The target is a TolB N-terminal domain-containing protein from a Calditrichota bacterium.

Target sequence: MVKPRMRSIAFSVVILAVPLRAQTNVAVIPLDAKGVSEIEASVLTERLALELFRTGRFTVLERGKMEDILTEQDFQLTGCVSEECLVEVGRLLGVEQMMAGSVSRIGNTYSVILRLISAESGAIV

Starting minibinder sequence: VEEYEYVLEPLDESKKDRKIKVSLRRSDGTIEISIILEADNIEEVAEVVEAFLHVYFDGDSPPFPYVVERRRV

This is the structural model for those sequences.
Amino acid sequence: MVKPRMRSIAFSVVILAVPLRAQTNVAVIPLDAKGVSEIEASVLTERLALELFRTGRFTVLERGKMEDILTEQDFQLTGCVSEECLVEVGRLLGVEQMMAGSVSRIGNTYSVILRLISAESGAIV
Amino acid sequence: VEEYEYVLEPLDESKKDRKIKVSLRRSDGTIEISIILEADNIEEVAEVVEAFLHVYFDGDSPPFPYVVERRRV
Repeated sequence: MVKPRMRSIAFSVVILAVPLRAQTNVAVIPLDAKGVSEIEASVLTERLALELFRTGRFTVLERGKMEDILTEQDFQLTGCVSEECLVEVGRLLGVEQMMAGSVSRIGNTYSVILRLISAESGAIV
Repeated sequence: VEEYEYVLEPLDESKKDRKIKVSLRRSDGTIEISIILEADNIEEVAEVVEAFLHVYFDGDSPPFPYVVERRRV
């Protein structure tokens, strides 16, 4: 009745084989808050960054390092909402992609807008 | 320009009637995602965002309390 469990070892070796990296480095900009507290928006921003990391597709620029770089470059994120501006920020940070967006609430309805923008020069058309 | 809709189905039966709408617009160099949902707090919002991103970028069903399915637009 019992079936032999006569492999797994070979498949385990295959599973442990790490494919060539396809990870993209990304910076996650703090989400704009509309009708939610800044603390709530910050929680969502951090959960977003963590999930991008957990997908295995991204290397996420650490927030403290991002802030240090922008401070060294005397750059303010305030008012930087256009694709052109976000591309410039991405180049300053040395990342391939930028995640930006907002979280809004009216009553019990939330609206989350996320934009993932390529900062590489060849990717802007 | 490519546009997609996604349906998220909560596994939590007390929330099965919640409206969760996800649309995605893809153009050269930019992906824009719009998520509209009913939620009691930001933690529930984060769970939905995480579930969608998990499926979209990793391609597997999320381990969270949601099933995510893409629909044709």

All structures here are computer models, and the effects on binding are predictions from scoring those modelled interfaces, not measurements.

Variant 1 changes the binder's alanine 39 to proline and glutamate 47 to aspartate, and is predicted to be neutral. Proline keeps this loop against the target's Tyr110 but, lacking an amide hydrogen, loses the backbone hydrogen bond to target Asn108. On the binder's helix, Asp47 forms a salt bridge with target Arg47, which the glutamate only grazed. Gain and loss may cancel, and the starting design remains the parent sequence.

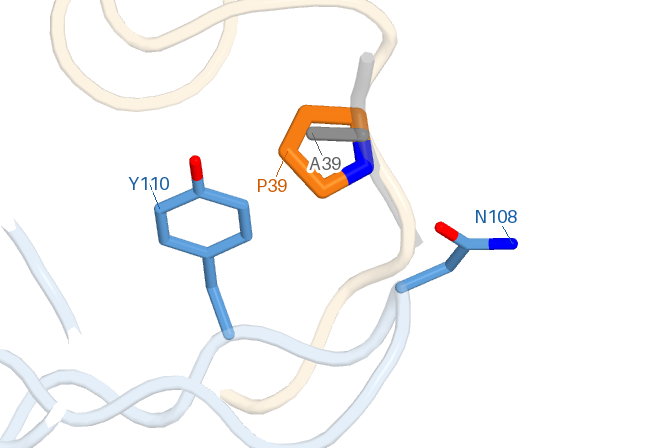
Alanine 39 to proline beside target Asn108 and Tyr110, with the old side chain gray, the new one orange and target residues blue. Throughout, dashed lines are the polar contacts of just the one model drawn; a bond that most other predictions lack is treated as absent in the text.

Variant 2, glycine 29 to asparagine with leucine 37 to alanine, is predicted to improve binding. Asn29, in a binder loop, keeps the backbone hydrogen bond to target Ser118 and takes over from binder Thr30 in hydrogen bonding to target Glu83. Ala37, on the strand that pairs with the target, gives up side-chain packing against target Tyr110 but retains the backbone bond. Binder Arg26 and Ile31 also engage target Ile124. Either edit could be responsible, and both enter the parent sequence.

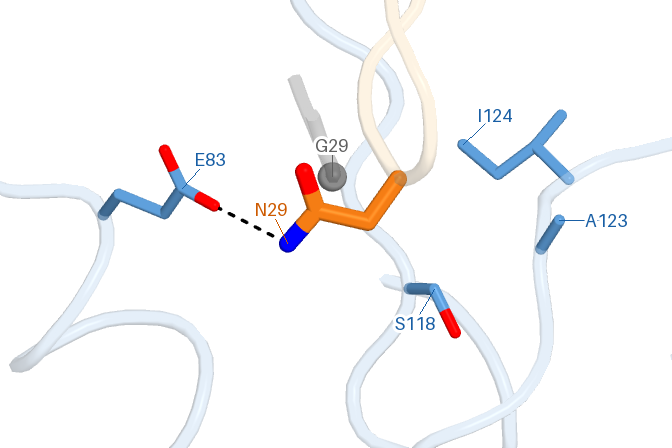
Glycine 29 to asparagine, with target Glu83, Ser118, Ala123 and Ile124.

Variant 3 takes valine 45 to tyrosine and phenylalanine 57 to leucine, and scores below the parent sequence. Both lie on the binder's helix. Valine touched target Tyr110, while tyrosine also reaches Leu44, Ser111 and Val112. The smaller Leu57 stays against target Thr55 and Phe58 but loses Leu52. Crowding at one site or poorer nonpolar filling at the other could explain the drop.

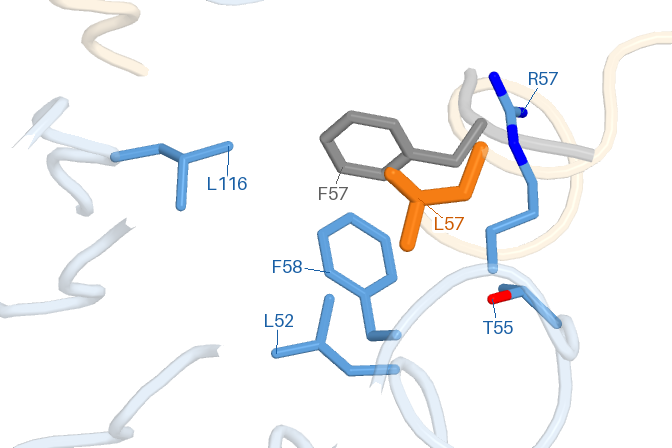
Phenylalanine 57 to leucine, with target Leu52, Thr55, Arg57, Phe58 and Leu116.

Alanine 37 to aspartate and histidine 54 to phenylalanine leave predicted binding about the same in variant 4. Asp37 preserves the backbone bond to target Tyr110. Phe54 cannot make the histidine's hydrogen bond to target Glu51 and only skims the target's helix, so that bond appears dispensable. Neither edit is kept.

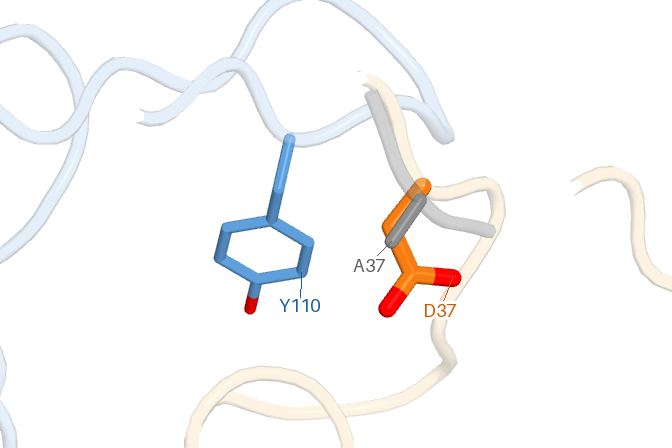
Alanine 37 to aspartate beside target Tyr110.

Variant 5 combines glutamate 43 to alanine with glutamate 50 to aspartate and scores level with the parent sequence, which stays. Binder position 43 hardly meets target Arg47 in either form. Asp50 retains the salt bridge to that arginine but sits close to target Glu51, so a negative charge here meets both attraction and repulsion.

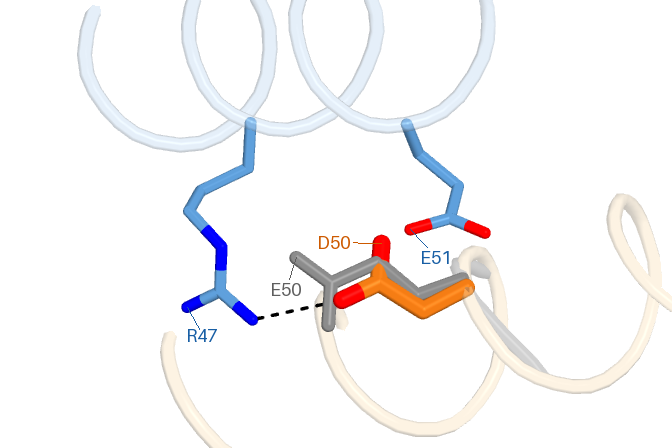
Glutamate 50 to aspartate, with target Arg47 and Glu51.

In variant 6, aspartate 28 to glycine and glutamate 50 to alanine are together predicted to be neutral. The binder's loop loses its backbone bond from position 28 to target Ile124. Ala50 gives up the salt bridge to target Arg47 while still resting against Glu51. New packing of the binder's strand against target Ile113 and Ile117 may compensate. The parent sequence is unchanged.

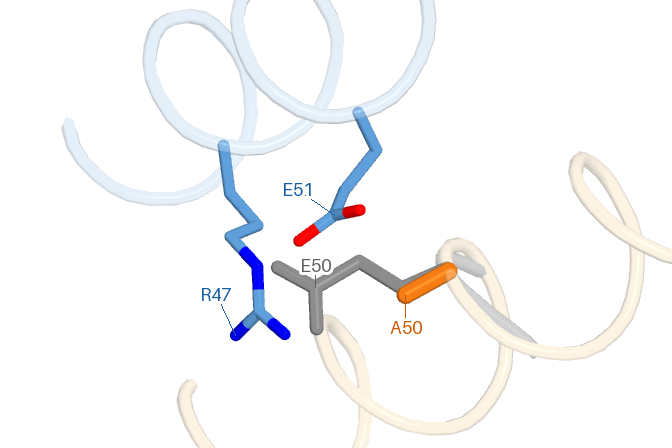
Glutamate 50 to alanine, with target Arg47 and Glu51.

Glutamate 32 to aspartate and valine 49 to isoleucine give variant 7 no clear predicted advantage. On the binder's strand, the shorter Asp32 turns simple packing against target Arg115 into a salt bridge. On its helix, Ile49 reaches target Leu44, which valine only brushed. The contacts look favorable and do not explain the flat result. Neither edit is retained.

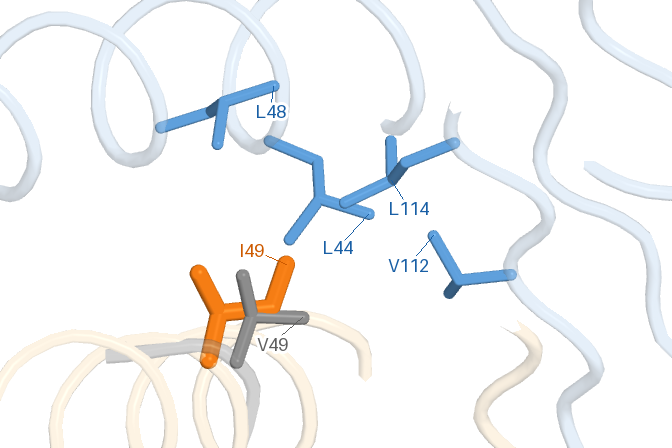
Valine 49 to isoleucine, with target Leu44, Leu48, Val112 and Leu114.

Variant 8, isoleucine 31 to tryptophan with valine 68 to tryptophan, is predicted to impair binding severely. Trp31 keeps the strand's backbone bond to target Leu116 and its packing against Leu116 and Ile124, and adds Met99. Binder position 68 stays clear of the target. Lost contacts at these positions are not the explanation; either bulky ring might instead strain the interface or the binder's fold.

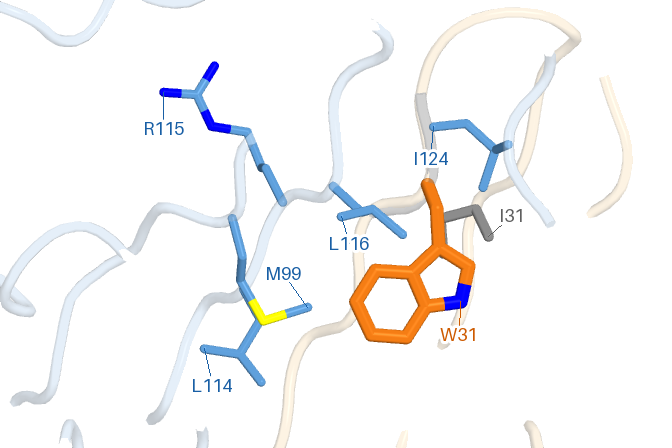
Isoleucine 31 to tryptophan, with target Met99, Leu114, Arg115, Leu116 and Ile124.

Variant 9 changes arginine 26 to valine and glycine 59 to leucine, and is predicted to be deleterious. From a neighboring binder strand, Arg26 lay against target Ile124 and hydrogen bonded to its backbone, which valine's short, nonpolar side chain cannot do. The bond from binder Asn29 to target Glu83 also disappears. Position 59 makes no lasting target contact, although replacing a loop glycine could disturb the binder itself.

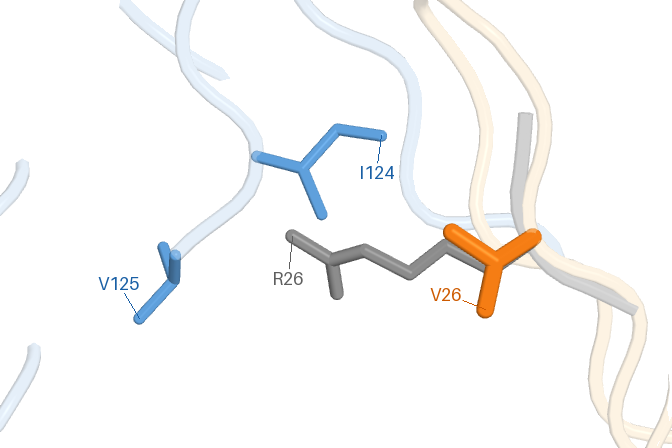
Arginine 26 to valine, with target Ile124 and Val125.

With glutamate 43 to methionine and leucine 53 to isoleucine, variant 10 scores about the same as the parent sequence and is set aside. Met43 only grazes target Val43 and Arg47. Ile53 extends the leucine's contact with target Glu51 to Leu48 and Leu52. Nonpolar side chains suit these target leucines, but the wider contact brings no evident gain.

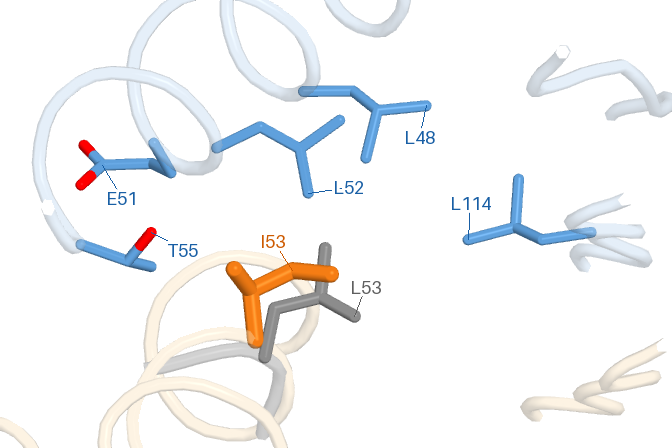
Leucine 53 to isoleucine, with target Leu48, Glu51, Leu52, Thr55 and Leu114.

Variant 11 returns alanine 37 to leucine and takes leucine 53 to valine, a pair predicted to impair binding. Leu37 regains its packing against target Tyr110, and Val53 touches target Leu52 as well as Glu51, but binder Arg26 loses its bond to target Ile124. The result fits a preference for less bulk at position 37, though the valine could equally be responsible.

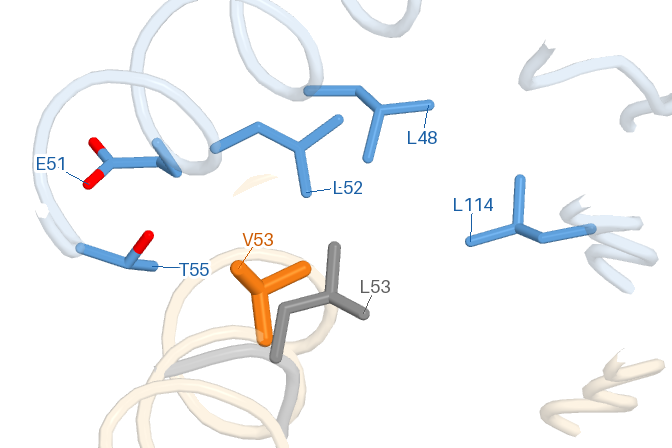
Leucine 53 to valine, with target Leu48, Glu51, Leu52, Thr55 and Leu114.

Isoleucine 35 to lysine and tyrosine 56 to methionine put variant 12 far below the parent sequence. Lys35 loses the backbone bond to target Val112 in the middle of the paired strand and only brushes Tyr110 and Ser111. A charge beside this nonpolar surface plausibly disrupts the pairing. Binder position 56 has no stable target contact, but an effect on folding cannot be excluded.

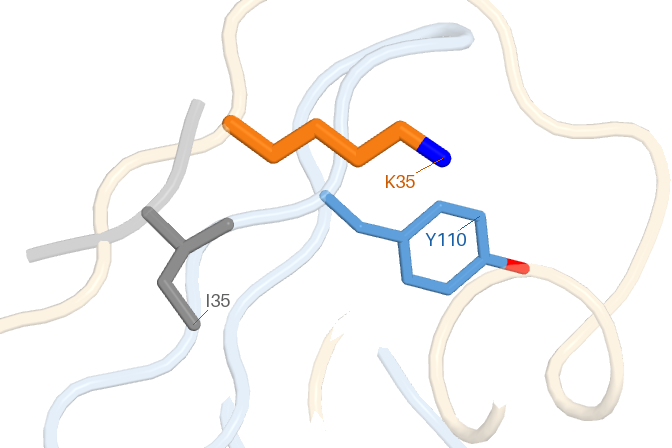
Isoleucine 35 to lysine near target Tyr110, with the old binder laid onto the new pose.

Variant 13, tyrosine 6 to tryptophan with valine 45 to phenylalanine, is predicted to be deleterious. Binder position 6 is off the interface. Phe45 spreads beyond target Tyr110 to Leu44, Ser111 and Val112, much as tyrosine did. Both aromatic replacements accompany a drop, suggesting that a ring is too large here, although neither was tried alone.

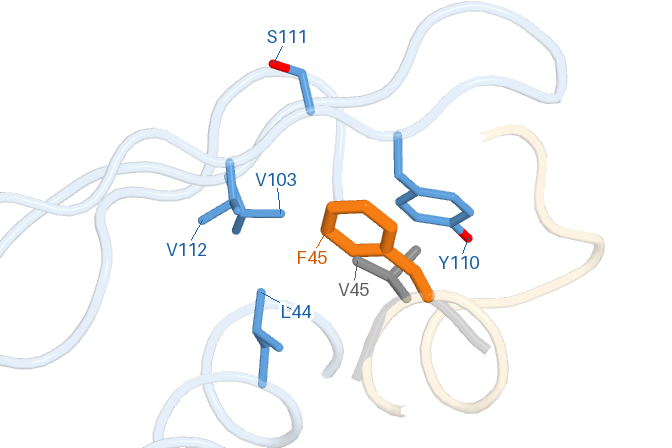
Valine 45 to phenylalanine, with target Leu44, Val103, Tyr110, Ser111 and Val112.

Variant 14 pairs isoleucine 31 to glutamine with glutamate 50 to aspartate and scores below the parent sequence. Gln31 keeps the isoleucine's contacts but places a polar amide against target Leu116 and Ile124. Asp50 remains near target Glu51, this time without a salt bridge to Arg47. Since Asp50 was tolerated in variant 5, glutamine is the likelier cause.

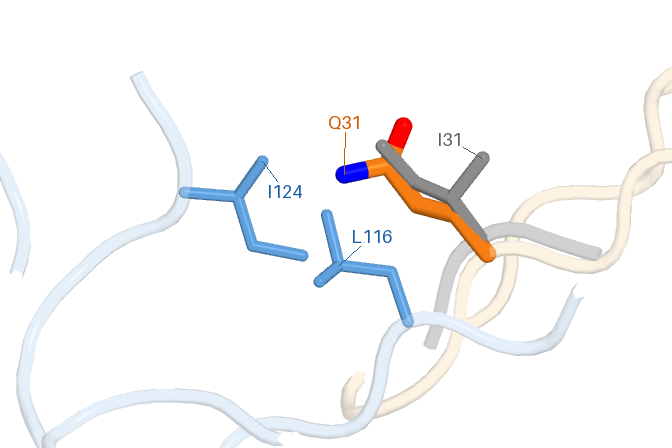
Isoleucine 31 to glutamine, with target Leu116 and Ile124.

Arginine 26 to isoleucine and glutamate 38 to aspartate are predicted to be neutral in variant 15. Ile26 loses contact with target Ile124, while Asp38, at the far end of the pairing strand, gains a hydrogen bond to target Thr109 that glutamate lacked. One may offset the other, so the arginine is not indispensable. The parent sequence stays.

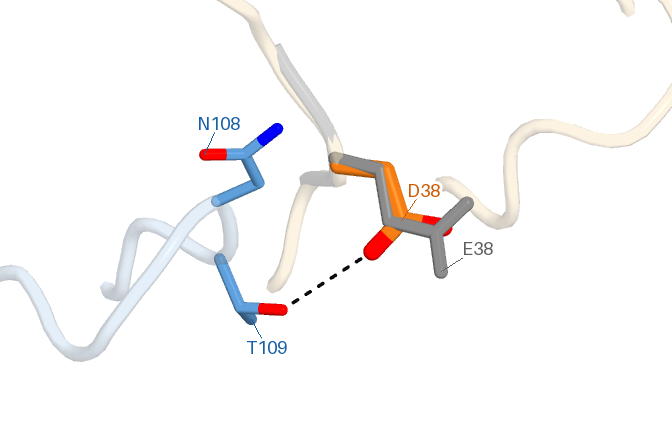
Glutamate 38 to aspartate, with target Asn108 and Thr109.

Variant 16 changes isoleucine 35 to phenylalanine and valine 55 to threonine, with little effect on predicted binding. Unlike lysine, Phe35 preserves the backbone bond to target Val112, and its ring lies against Val112 and Leu114. Binder position 55 remains out of contact. Position 35 seems to accept extra bulk if it is nonpolar, but neither edit is carried forward.

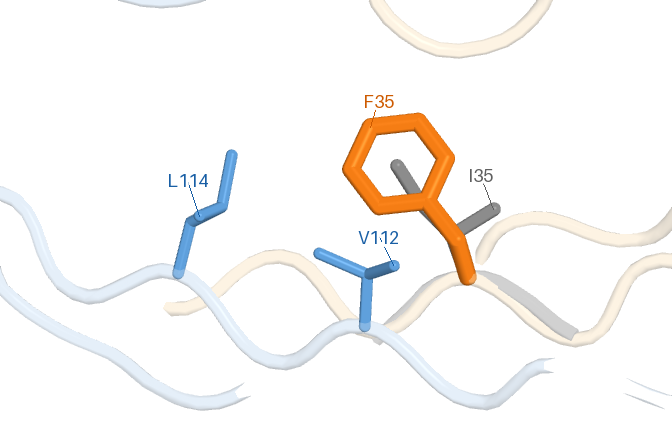
Isoleucine 35 to phenylalanine, with target Val112 and Leu114.

Variant 17, arginine 26 to tyrosine with arginine 70 to histidine, is predicted to impair binding. Tyr26 makes none of the arginine's contacts with target Ile124, and binder Ile31 loses its packing there too. Binder position 70 is away from the target. A looser hold on Ile124 may be the cause, here without the added hydrogen bond of variant 15.

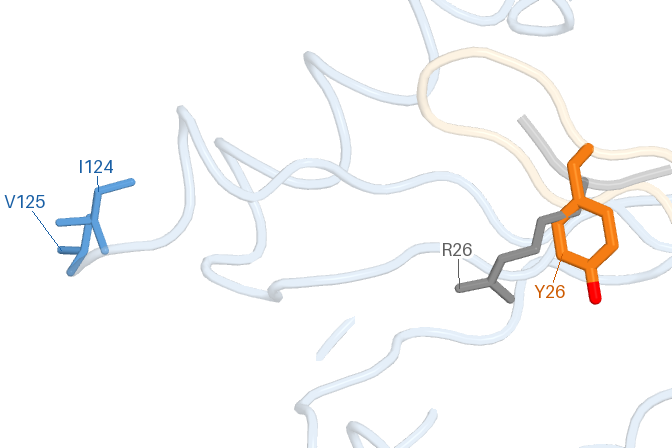
Arginine 26 to tyrosine, with target Ile124 and Val125.

Variant 18 combines glutamate 32 to aspartate with glutamate 50 to alanine and is predicted to improve binding. Asp32 again forms a salt bridge with target Arg115. Ala50 gives up the bridge to target Arg47 but removes a negative charge beside Glu51. Binder Thr30, Ile35 and Val45 gain packing against target Arg115, Val112 and Leu44, respectively. Each edit appeared earlier in a neutral pair, so neither can take sole credit. Both are kept.

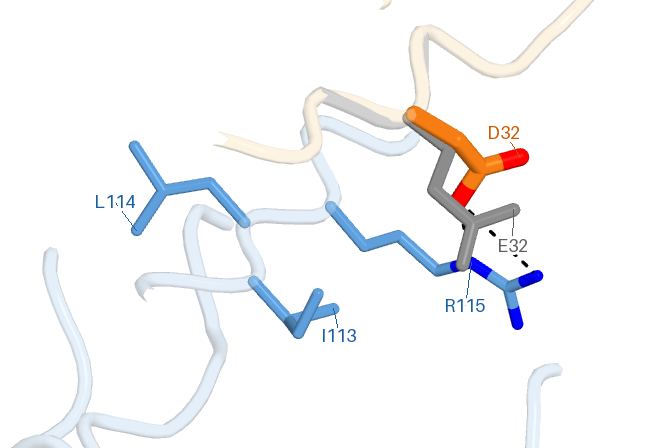
Glutamate 32 to aspartate, with target Ile113, Leu114 and Arg115.

Variant 18 is the best design overall. It carries Asn29, Asp32, Ala37 and Ala50, scores above the starting design, and has a confidently predicted interface.

Final sequence: VEEYEYVLEPLDESKKDRKIKVSLRRSDNTIDISIIAEADNIEEVAEVVAAFLHVYFDGDSPPFPYVVERRRV

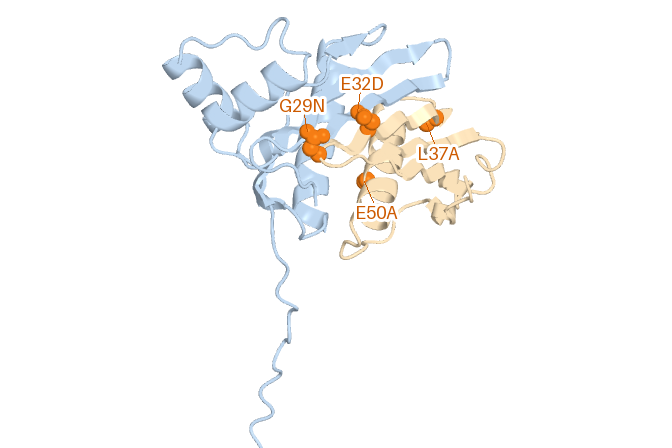
The final complex, with the target pale blue, the binder pale orange and side chains that differ from the start as orange spheres.

Against this target, the predictions favor an unbroken strand pairing, in which the backbone at binder positions 29, 31, 33, 35 and 37 bonds to target Ser118, Leu116, Leu114, Val112 and Tyr110. Along it, they favor isoleucine at 31, a nonpolar side chain at 35 and a small one at 37. Polar partners fit nearby: binder Asn29 for target Glu83, Asp32 for Arg115, and Arg26 for the backbone of Ile124.

On the binder's helix, the favored design sets nonpolar Ile42, Val45 and Val49 against target Leu44, with the first two also meeting Tyr110. Binder Leu53 and Phe57 cover target Leu52, and the phenylalanine extends to Phe58 and Leu116. Binder Glu47 pairs with target Arg47, while a small, uncharged residue at 50 suits the spot beside target Glu51.

Though always from paired edits, the predictions argue against lysine at binder position 35, tryptophan or glutamine at 31, aromatic rings at 45 and, less firmly, replacing Arg26. They favor side chains of fitting size and polarity over those that simply touch more of the target.